A hydrophobic β-strand flanked by helices poses a double chemical problem: a binder has to supply partners for the strand's backbone hydrogen bonds while also covering the nonpolar side chains around it. That was the problem at this site on acyl-protein thioesterase 1 from Ramalinaceae. All structures and effects on binding described here were computed, and none was measured at the bench.

The target sequence, possibly a single domain of the protein: MDAGIASSRIVIGGFSQGGAISLFTGIASSQKLGGIFGLSSYLLLHDKIKDYATKDQANMETPIFMGHGDSDPLVQYQWGKDTAKVLGELGWKVEFRTYKGLAHSADPEEINDLEKWLEGRVSAK

The starting minibinder, 74 residues long: MWVFGFRFDEDGRLRPLLYDVETEEIYVFPRRRSERSEAPRDPTEVIRTGRPPPGLRRDRRRSLRDFLRLLFGQ

Computed backbone of the complex, before any changes:
Amino acid sequence: MDAGIASSRIVIGGFSQGGAISLFTGIASSQKLGGIFGLSSYLLLHDKIKDYATKDQANMETPIFMGHGDSDPLVQYQWGKDTAKVLGELGWKVEFRTYKGLAHSADPEEINDLEKWLEGRVSAK
Amino acid sequence: MWVFGFRFDEDGRLRPLLYDVETEEIYVFPRRRSERSEAPRDPTEVIRTGRPPPGLRRDRRRSLRDFLRLLFGQ
Repeated sequence: MDAGIASSRIVIGGFSQGGAISLFTGIASSQKLGGIFGLSSYLLLHDKIKDYATKDQANMETPIFMGHGDSDPLVQYQWGKDTAKVLGELGWKVEFRTYKGLAHSADPEEINDLEKWLEGRVSAK
Repeated sequence: MWVFGFRFDEDGRLRPLLYDVETEEIYVFPRRRSERSEAPRDPTEVIRTGRPPPGLRRDRRRSLRDFLRLLFGQ
């Protein structure tokens, strides 16, 4: 049985709704991932994370990167900040970066930060 | 290692992208409307199988930085 690559060698993530879906999928997955990122994103049910997180918590040690502009009028900054806060309180390994003056987009600083974070995932074993 | 990402395009559709770290190849789901095949709506199947979704096409760009620019629509 020739399976594909191990899930622990996959990093998932995205921007906006793509990030929200990736965060939810990663938190709820019973397969360990190499990393999860969500940019200008949030969890729709962050107040109920305990209800849908798996019992085995396969990704509790998986690094999570979140970046968010503090001037975002579409996916409000507070939504991303609250998501990261709740995840951190529950024991998830989340890094949350604030980009001052950034709206619903990415700038070179955020791209640089994410690139460095991803390079850290490549070097981890 | 793969980076499997989603961007939200102008049509309101999530478009998967994949970066293969070892080969430095970028794969994108085609934008053409006449090829409205079933793009994945989330990473679940890729996580389960460890295989790329059908319908991805190799992009000419290379590098993690270019992948991130595509992810953000830049």

In the starting model, the binder's first strand paired with the target backbone from R9 to F15. Its first helix lay against target I12, T25, Q31 and L33, while its second covered a surface that included target F37, I111, E115 and L118. Each variant made one substitution in the parent, meaning the best design up to that point.

F4W enlarged an aromatic residue in the binder's first strand, where F4 formed backbone hydrogen bonds with target V11 and G13. The binder ended up with about the same predicted affinity, and the parent was retained. Tryptophan made the same backbone bonds, which probably explains the tolerance, although the first helix lost its packing against target I12.

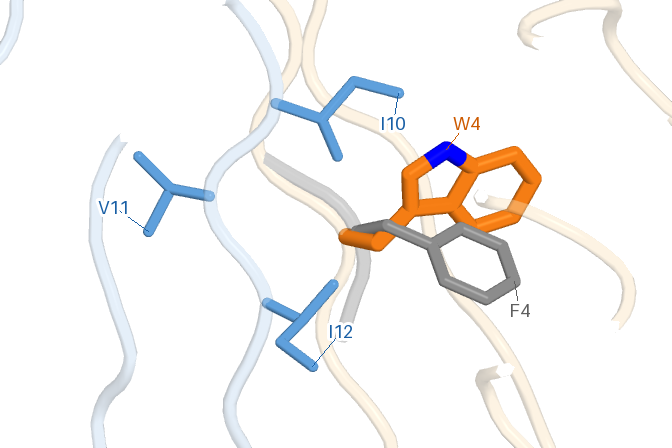
F4W beside target I10, V11 and I12, with the old side chain in gray, the new one in orange and target residues in blue. Here and below, any dashes link polar atoms that lie close in one sampled model; the text counts only contacts that most of the models share.

L64I moved the branch point of a second-helix side chain that rested on target E115 and L118. With this substitution, the binder was expected to bind as before, so leucine stayed. Isoleucine reached both target residues, suggesting that either aliphatic shape could cover this patch.

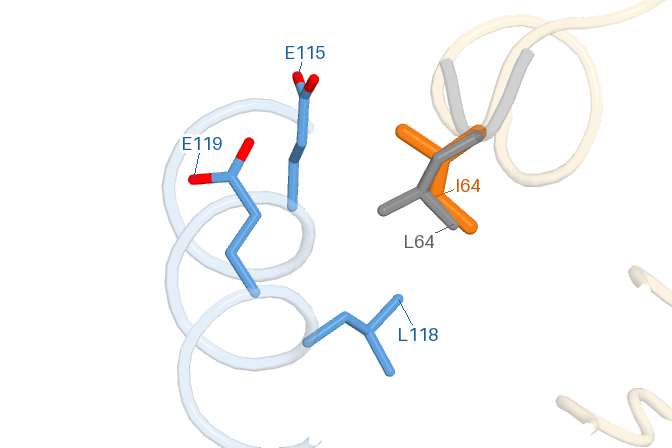
L64I with target E115, L118 and E119.

W2R put a positive charge into the first strand, where tryptophan lay against target I5 and I10 and paired with the backbone of R9 and V11. In the prediction, it appeared to boost binding, and this variant became the parent. Arginine kept the backbone bonds and the I5 contact while adding a salt bridge to target D2. It likely suited the position because its hydrocarbon stem could pack while its charged tip met the acid.

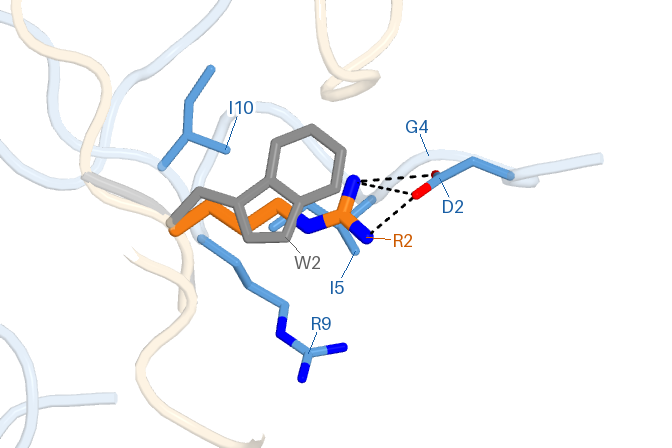
W2R among target D2, G4, I5, R9 and I10.

V3I added a carbon to the next strand residue, which touched target V11 and L118. Modelled binding ended up about where it had been, and valine was kept. Isoleucine met the same two partners, so the extra bulk apparently found nothing useful to cover.

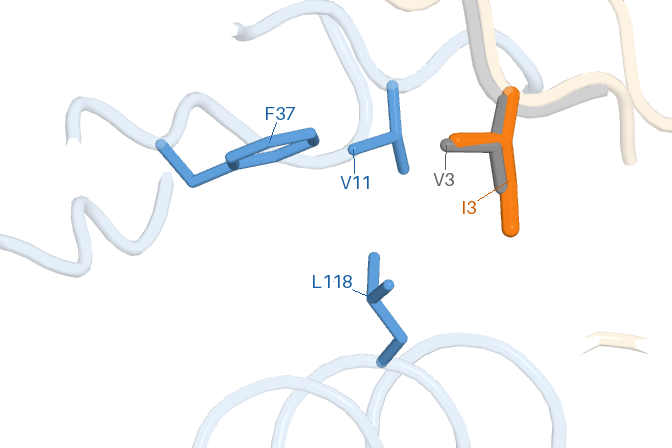
V3I near target V11, F37 and L118.

R51N shortened a binder loop residue that lay along target D2, A3 and G4 and hydrogen-bonded to the D2 backbone. The binder was now predicted to bind less readily, and the variant was dropped. Asparagine only grazed D2 and G4, and the salt bridge from binder R2 disappeared too. The long arginine may have held this end of the target where R2 could reach it.

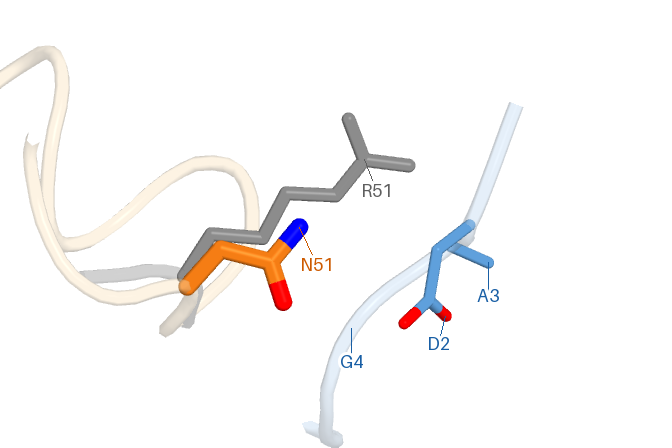
R51N alongside target D2, A3 and G4.

F8L removed a ring further along the first strand, where phenylalanine contacted target Q17 and G18. By the computation, the substitution appeared neutral, leaving the parent in place. Leucine retained only the Q17 contact, which suggested that the ring's reach to G18 contributed little.

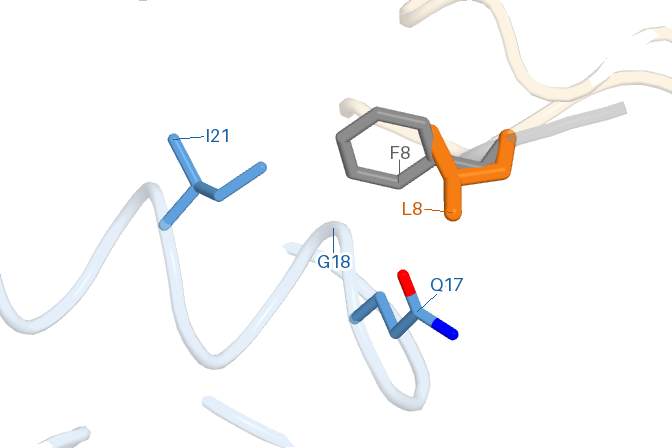
F8L next to target Q17, G18 and I21.

R2Y placed an aromatic residue where the binder's arginine had paired with target D2 and leaned on I5. The binder ended up with weaker predicted binding, so arginine remained. Tyrosine preserved the backbone pairing and I5 contact but could not form the salt bridge. Since both tryptophan and tyrosine fared worse than arginine, charge was the likely advantage here.

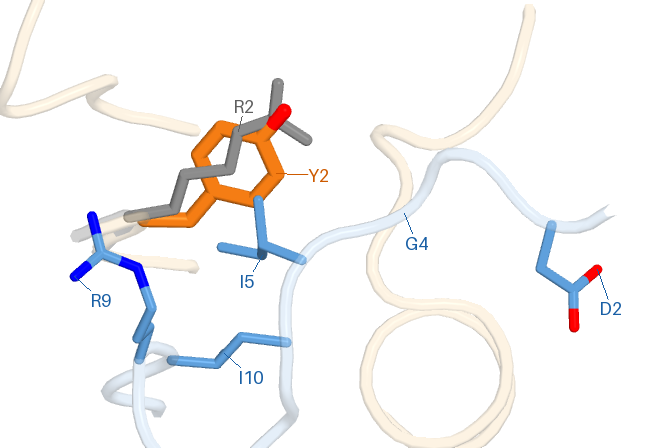
R2Y among target D2, G4, I5, R9 and I10.

G50P constrained a binder loop at a glycine that only brushed target G4, I5 and I10. Carrying it, the binder was expected to bind far less readily, and glycine was retained. Proline made no lasting target contact, and binder R2, V3 and F4 lost their side-chain contacts with target D2, V11 and I10, respectively. Glycine allows backbone angles that proline cannot adopt, so a reshaped loop may have disturbed the wider interface.

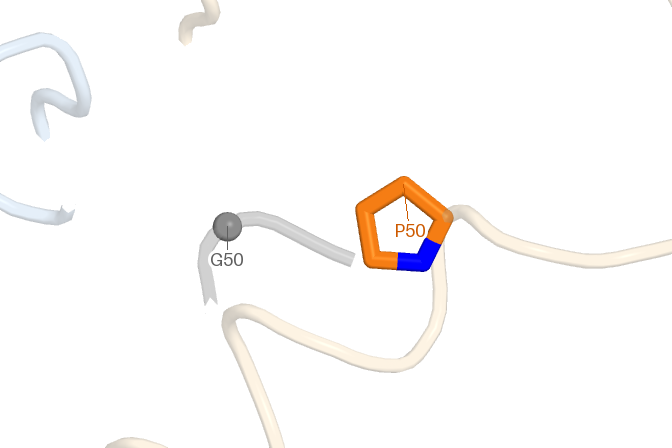
G50P, with the old binder superimposed on the new pose.

P40M replaced a binder loop proline that had no consistent contact with the target. According to the model, it appeared to strengthen binding, and it joined W2R in the parent. Methionine did not engage the target either, but binder L14 now packed against target I21. Freeing the loop backbone may have let nearby parts settle differently, though the evidence was indirect.

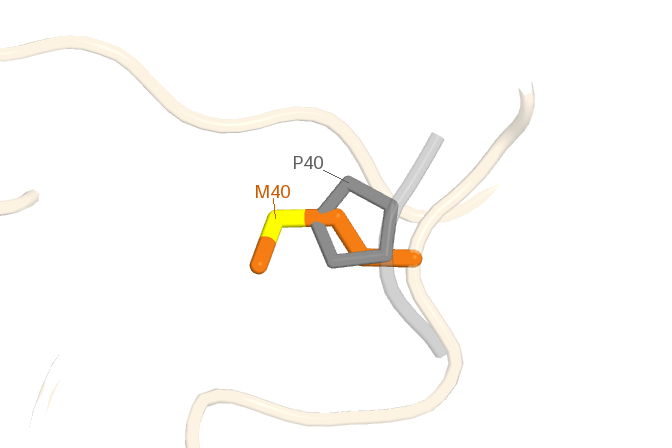
P40M in a loop of the binder.

E35S removed a negative charge from another loop position without a regular target partner. Predicted binding ended up worse, and glutamate stayed. Serine likewise had no partner, and no contacts changed elsewhere, so the interface offered no explanation.

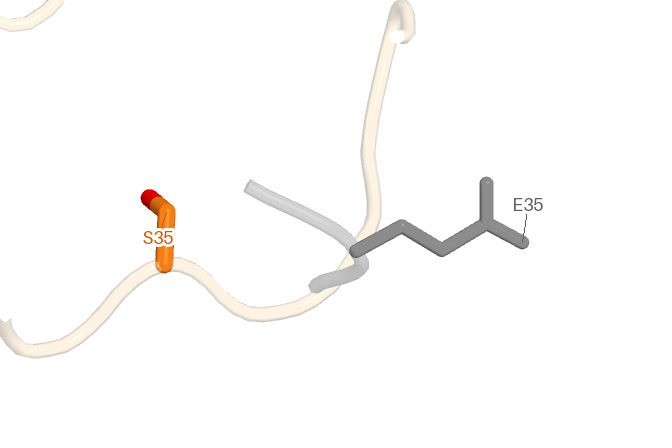
E35S, with the old binder overlaid on the new pose.

G5V added a side chain in the middle of the first strand, where glycine lightly touched target G13. The binder was now computed to bind less readily, and the variant was set aside. Valine merely skimmed target G13, G14 and F37, while binder M1 lost its contact with target R9 and binder L14 left target I21. Valine usually suits strands, but here its bulk may have shifted the fit.

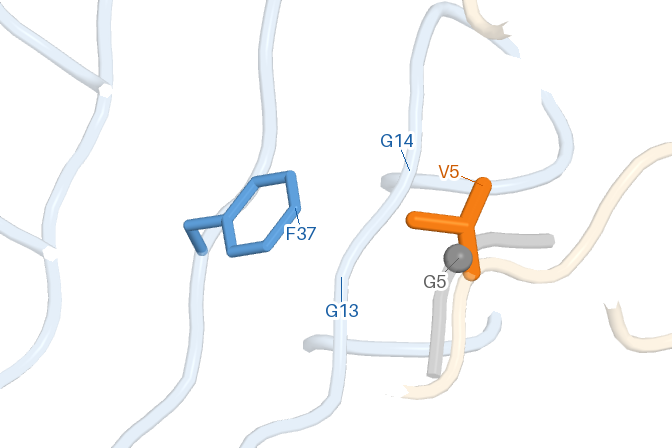
G5V near target G13, G14 and F37.

F6N put a small polar residue where the binder's phenylalanine covered target I12 and bonded to the G13 backbone. In the prediction, it appeared to compromise binding severely, and it was not kept. Asparagine held the G13 bond, touched target G18 and hydrogen-bonded to S22, but no longer covered I12. The new polar bond probably could not repay the lost hydrophobic packing.

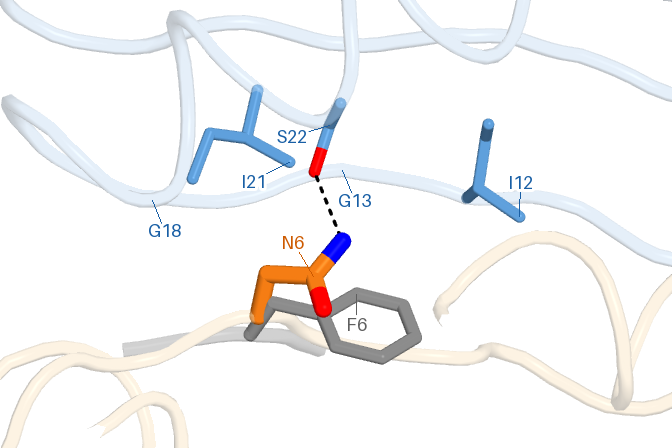
F6N with target I12, G13, G18, I21 and S22.

L14H introduced a polar ring in the binder's second strand, at the leucine resting on target I21. The binder ended up with lower modelled affinity, so leucine remained. Histidine made no stable target contact, and binder D42 also came away from I21. This fitted the idea that I21 favored nonpolar cover, and that the L14 contact had contributed to the gain from P40M.

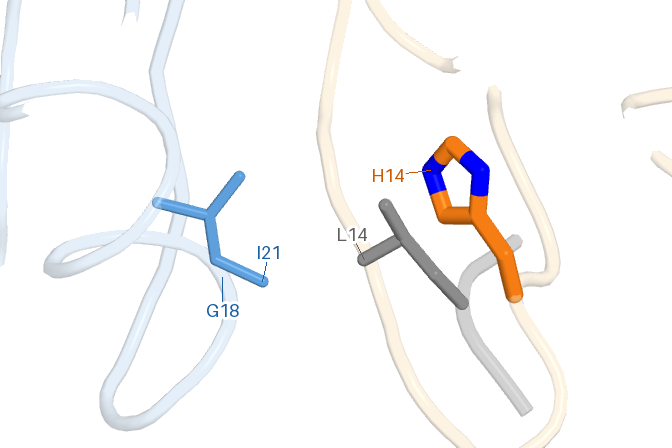
L14H beside target G18 and I21.

F8E brought a negative charge to the strand position where phenylalanine met target Q17 and G18. So altered, the binder was expected to bind as before, and the parent stood. Glutamate, like leucine earlier, kept just the Q17 contact. With aromatic, aliphatic and acidic residues all accepted, this side chain seemed to matter little.

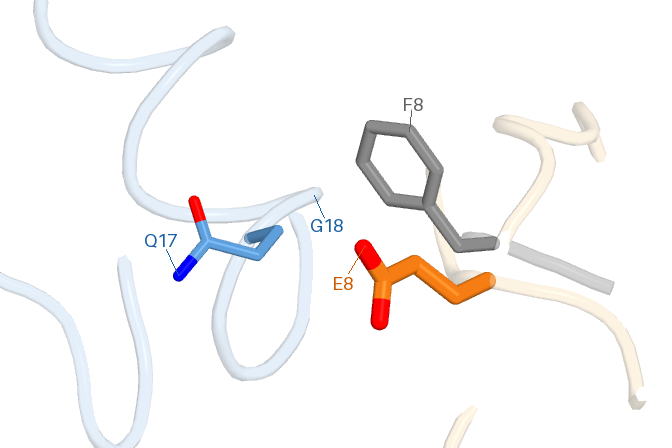
F8E next to target Q17 and G18.

D59A trimmed an acidic binder loop residue that made no persistent target contact. By the model's account, it appeared neutral for binding, and aspartate was kept. Alanine also stayed clear of the target and the other contacts were unchanged, as would suit a position outside the interface.

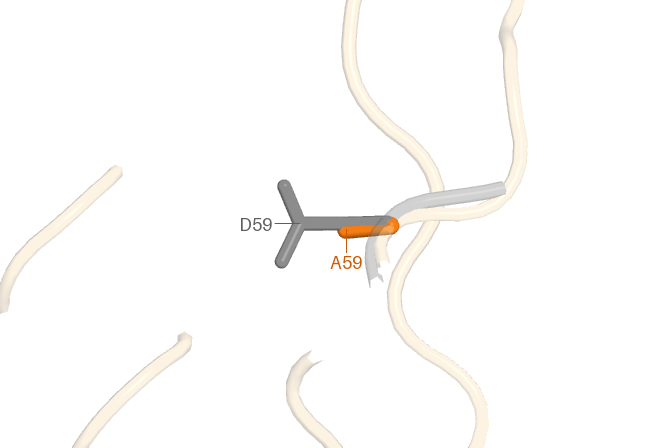
D59A in a loop of the binder.

F4Y added a hydroxyl to binder F4, which in this parent packed against target I10 besides bonding to the V11 and G13 backbone. Computed binding ended up weaker, and phenylalanine stayed. Tyrosine kept those contacts, but binder L14, I47 and T49 lost contacts with target I21, I12 and I5, respectively, while some others formed. Because the larger tryptophan had been tolerated, albeit in an earlier parent, the hydroxyl's polarity or placement was a likelier cause than size alone.

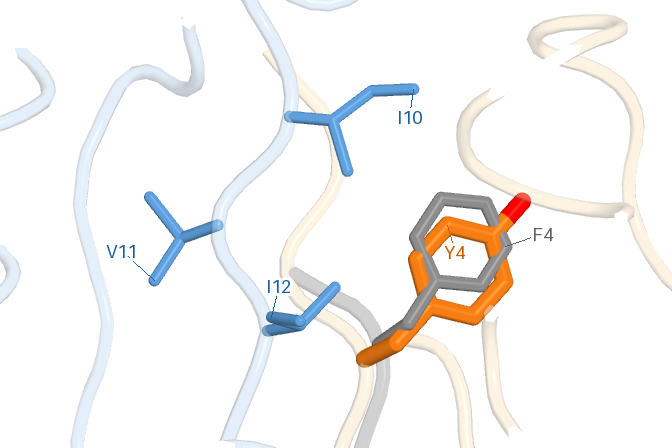
F4Y beside target I10, V11 and I12.

R51P put a rigid residue in place of the loop arginine that spanned target D2, A3 and G4. The binder was now predicted to bind far less readily, and the variant was discarded. Proline touched only A3, and both the bond to the D2 backbone and binder R2's salt bridge were lost. Asparagine had lost those bonds too, so proline's greater cost plausibly came from added strain in the loop.

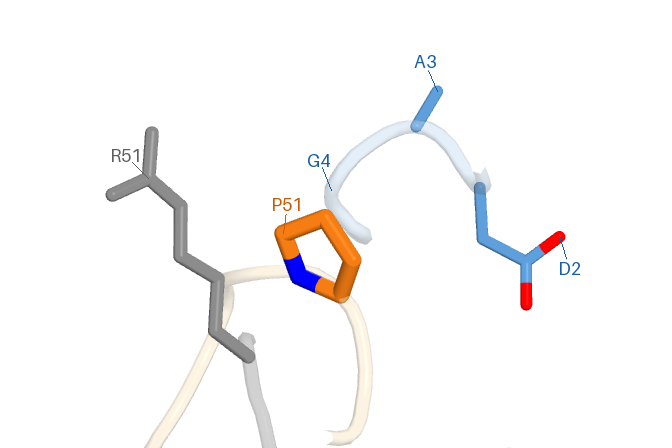
R51P with target D2, A3 and G4, the old binder superimposed on the new pose.

F6Y added a hydroxyl to the first-strand ring that lay on target I12. In the model, it appeared to compromise binding, and the parent was unchanged. Tyrosine touched target G18 and made backbone bonds to both G13 and F15, yet gave up I12, as asparagine had. That shared loss pointed to I12 packing as the important feature, with the retained ring perhaps softening the penalty.

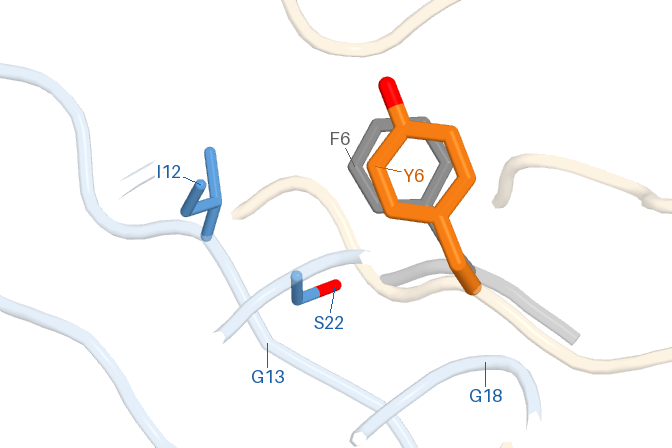
F6Y with target I12, G13, G18 and S22.

The best design overall carried W2R and P40M, and was predicted to bind far better than the starting binder, with a confidently modelled interface.

Its sequence: MRVFGFRFDEDGRLRPLLYDVETEEIYVFPRRRSERSEAMRDPTEVIRTGRPPPGLRRDRRRSLRDFLRLLFGQ

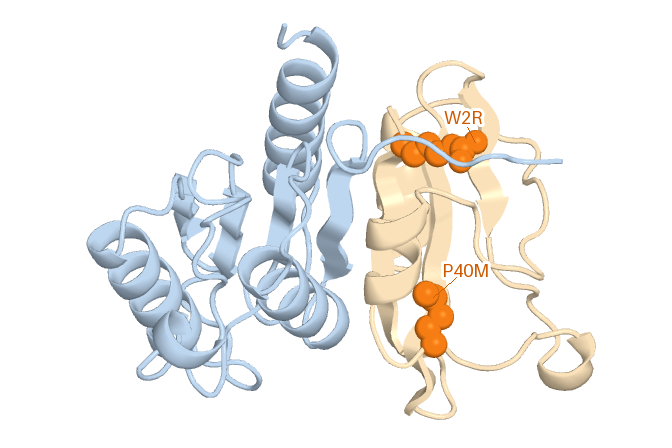
The whole final complex, with the target in pale blue, the binder in pale orange and the side chains from W2R and P40M as orange spheres.

Taken together, the predictions favored a binder whose first strand paired with the backbone of target R9, V11 and G13, with nonpolar packing around it. On the binder, that meant phenylalanine at position 6 for target I12, leucine at 14 for target I21, phenylalanine or tryptophan at 4, and glycine at 5. Near target D2, they favored arginine at both 2 and 51, one for the acidic side chain and one for the backbone. Binder I47, L64, R65, L68, L71 and F72 supplied the helical contacts, though only L64 was varied. Position 8 was permissive, and positions 3 and 64 accepted isoleucine.

Away from the target, the predictions preferred methionine to proline at binder position 40 and glutamate to serine at 35. They argued against making positions 4, 6 or 14 more polar with the residues tried, and most strongly against asparagine at 6 or proline at 50 or 51.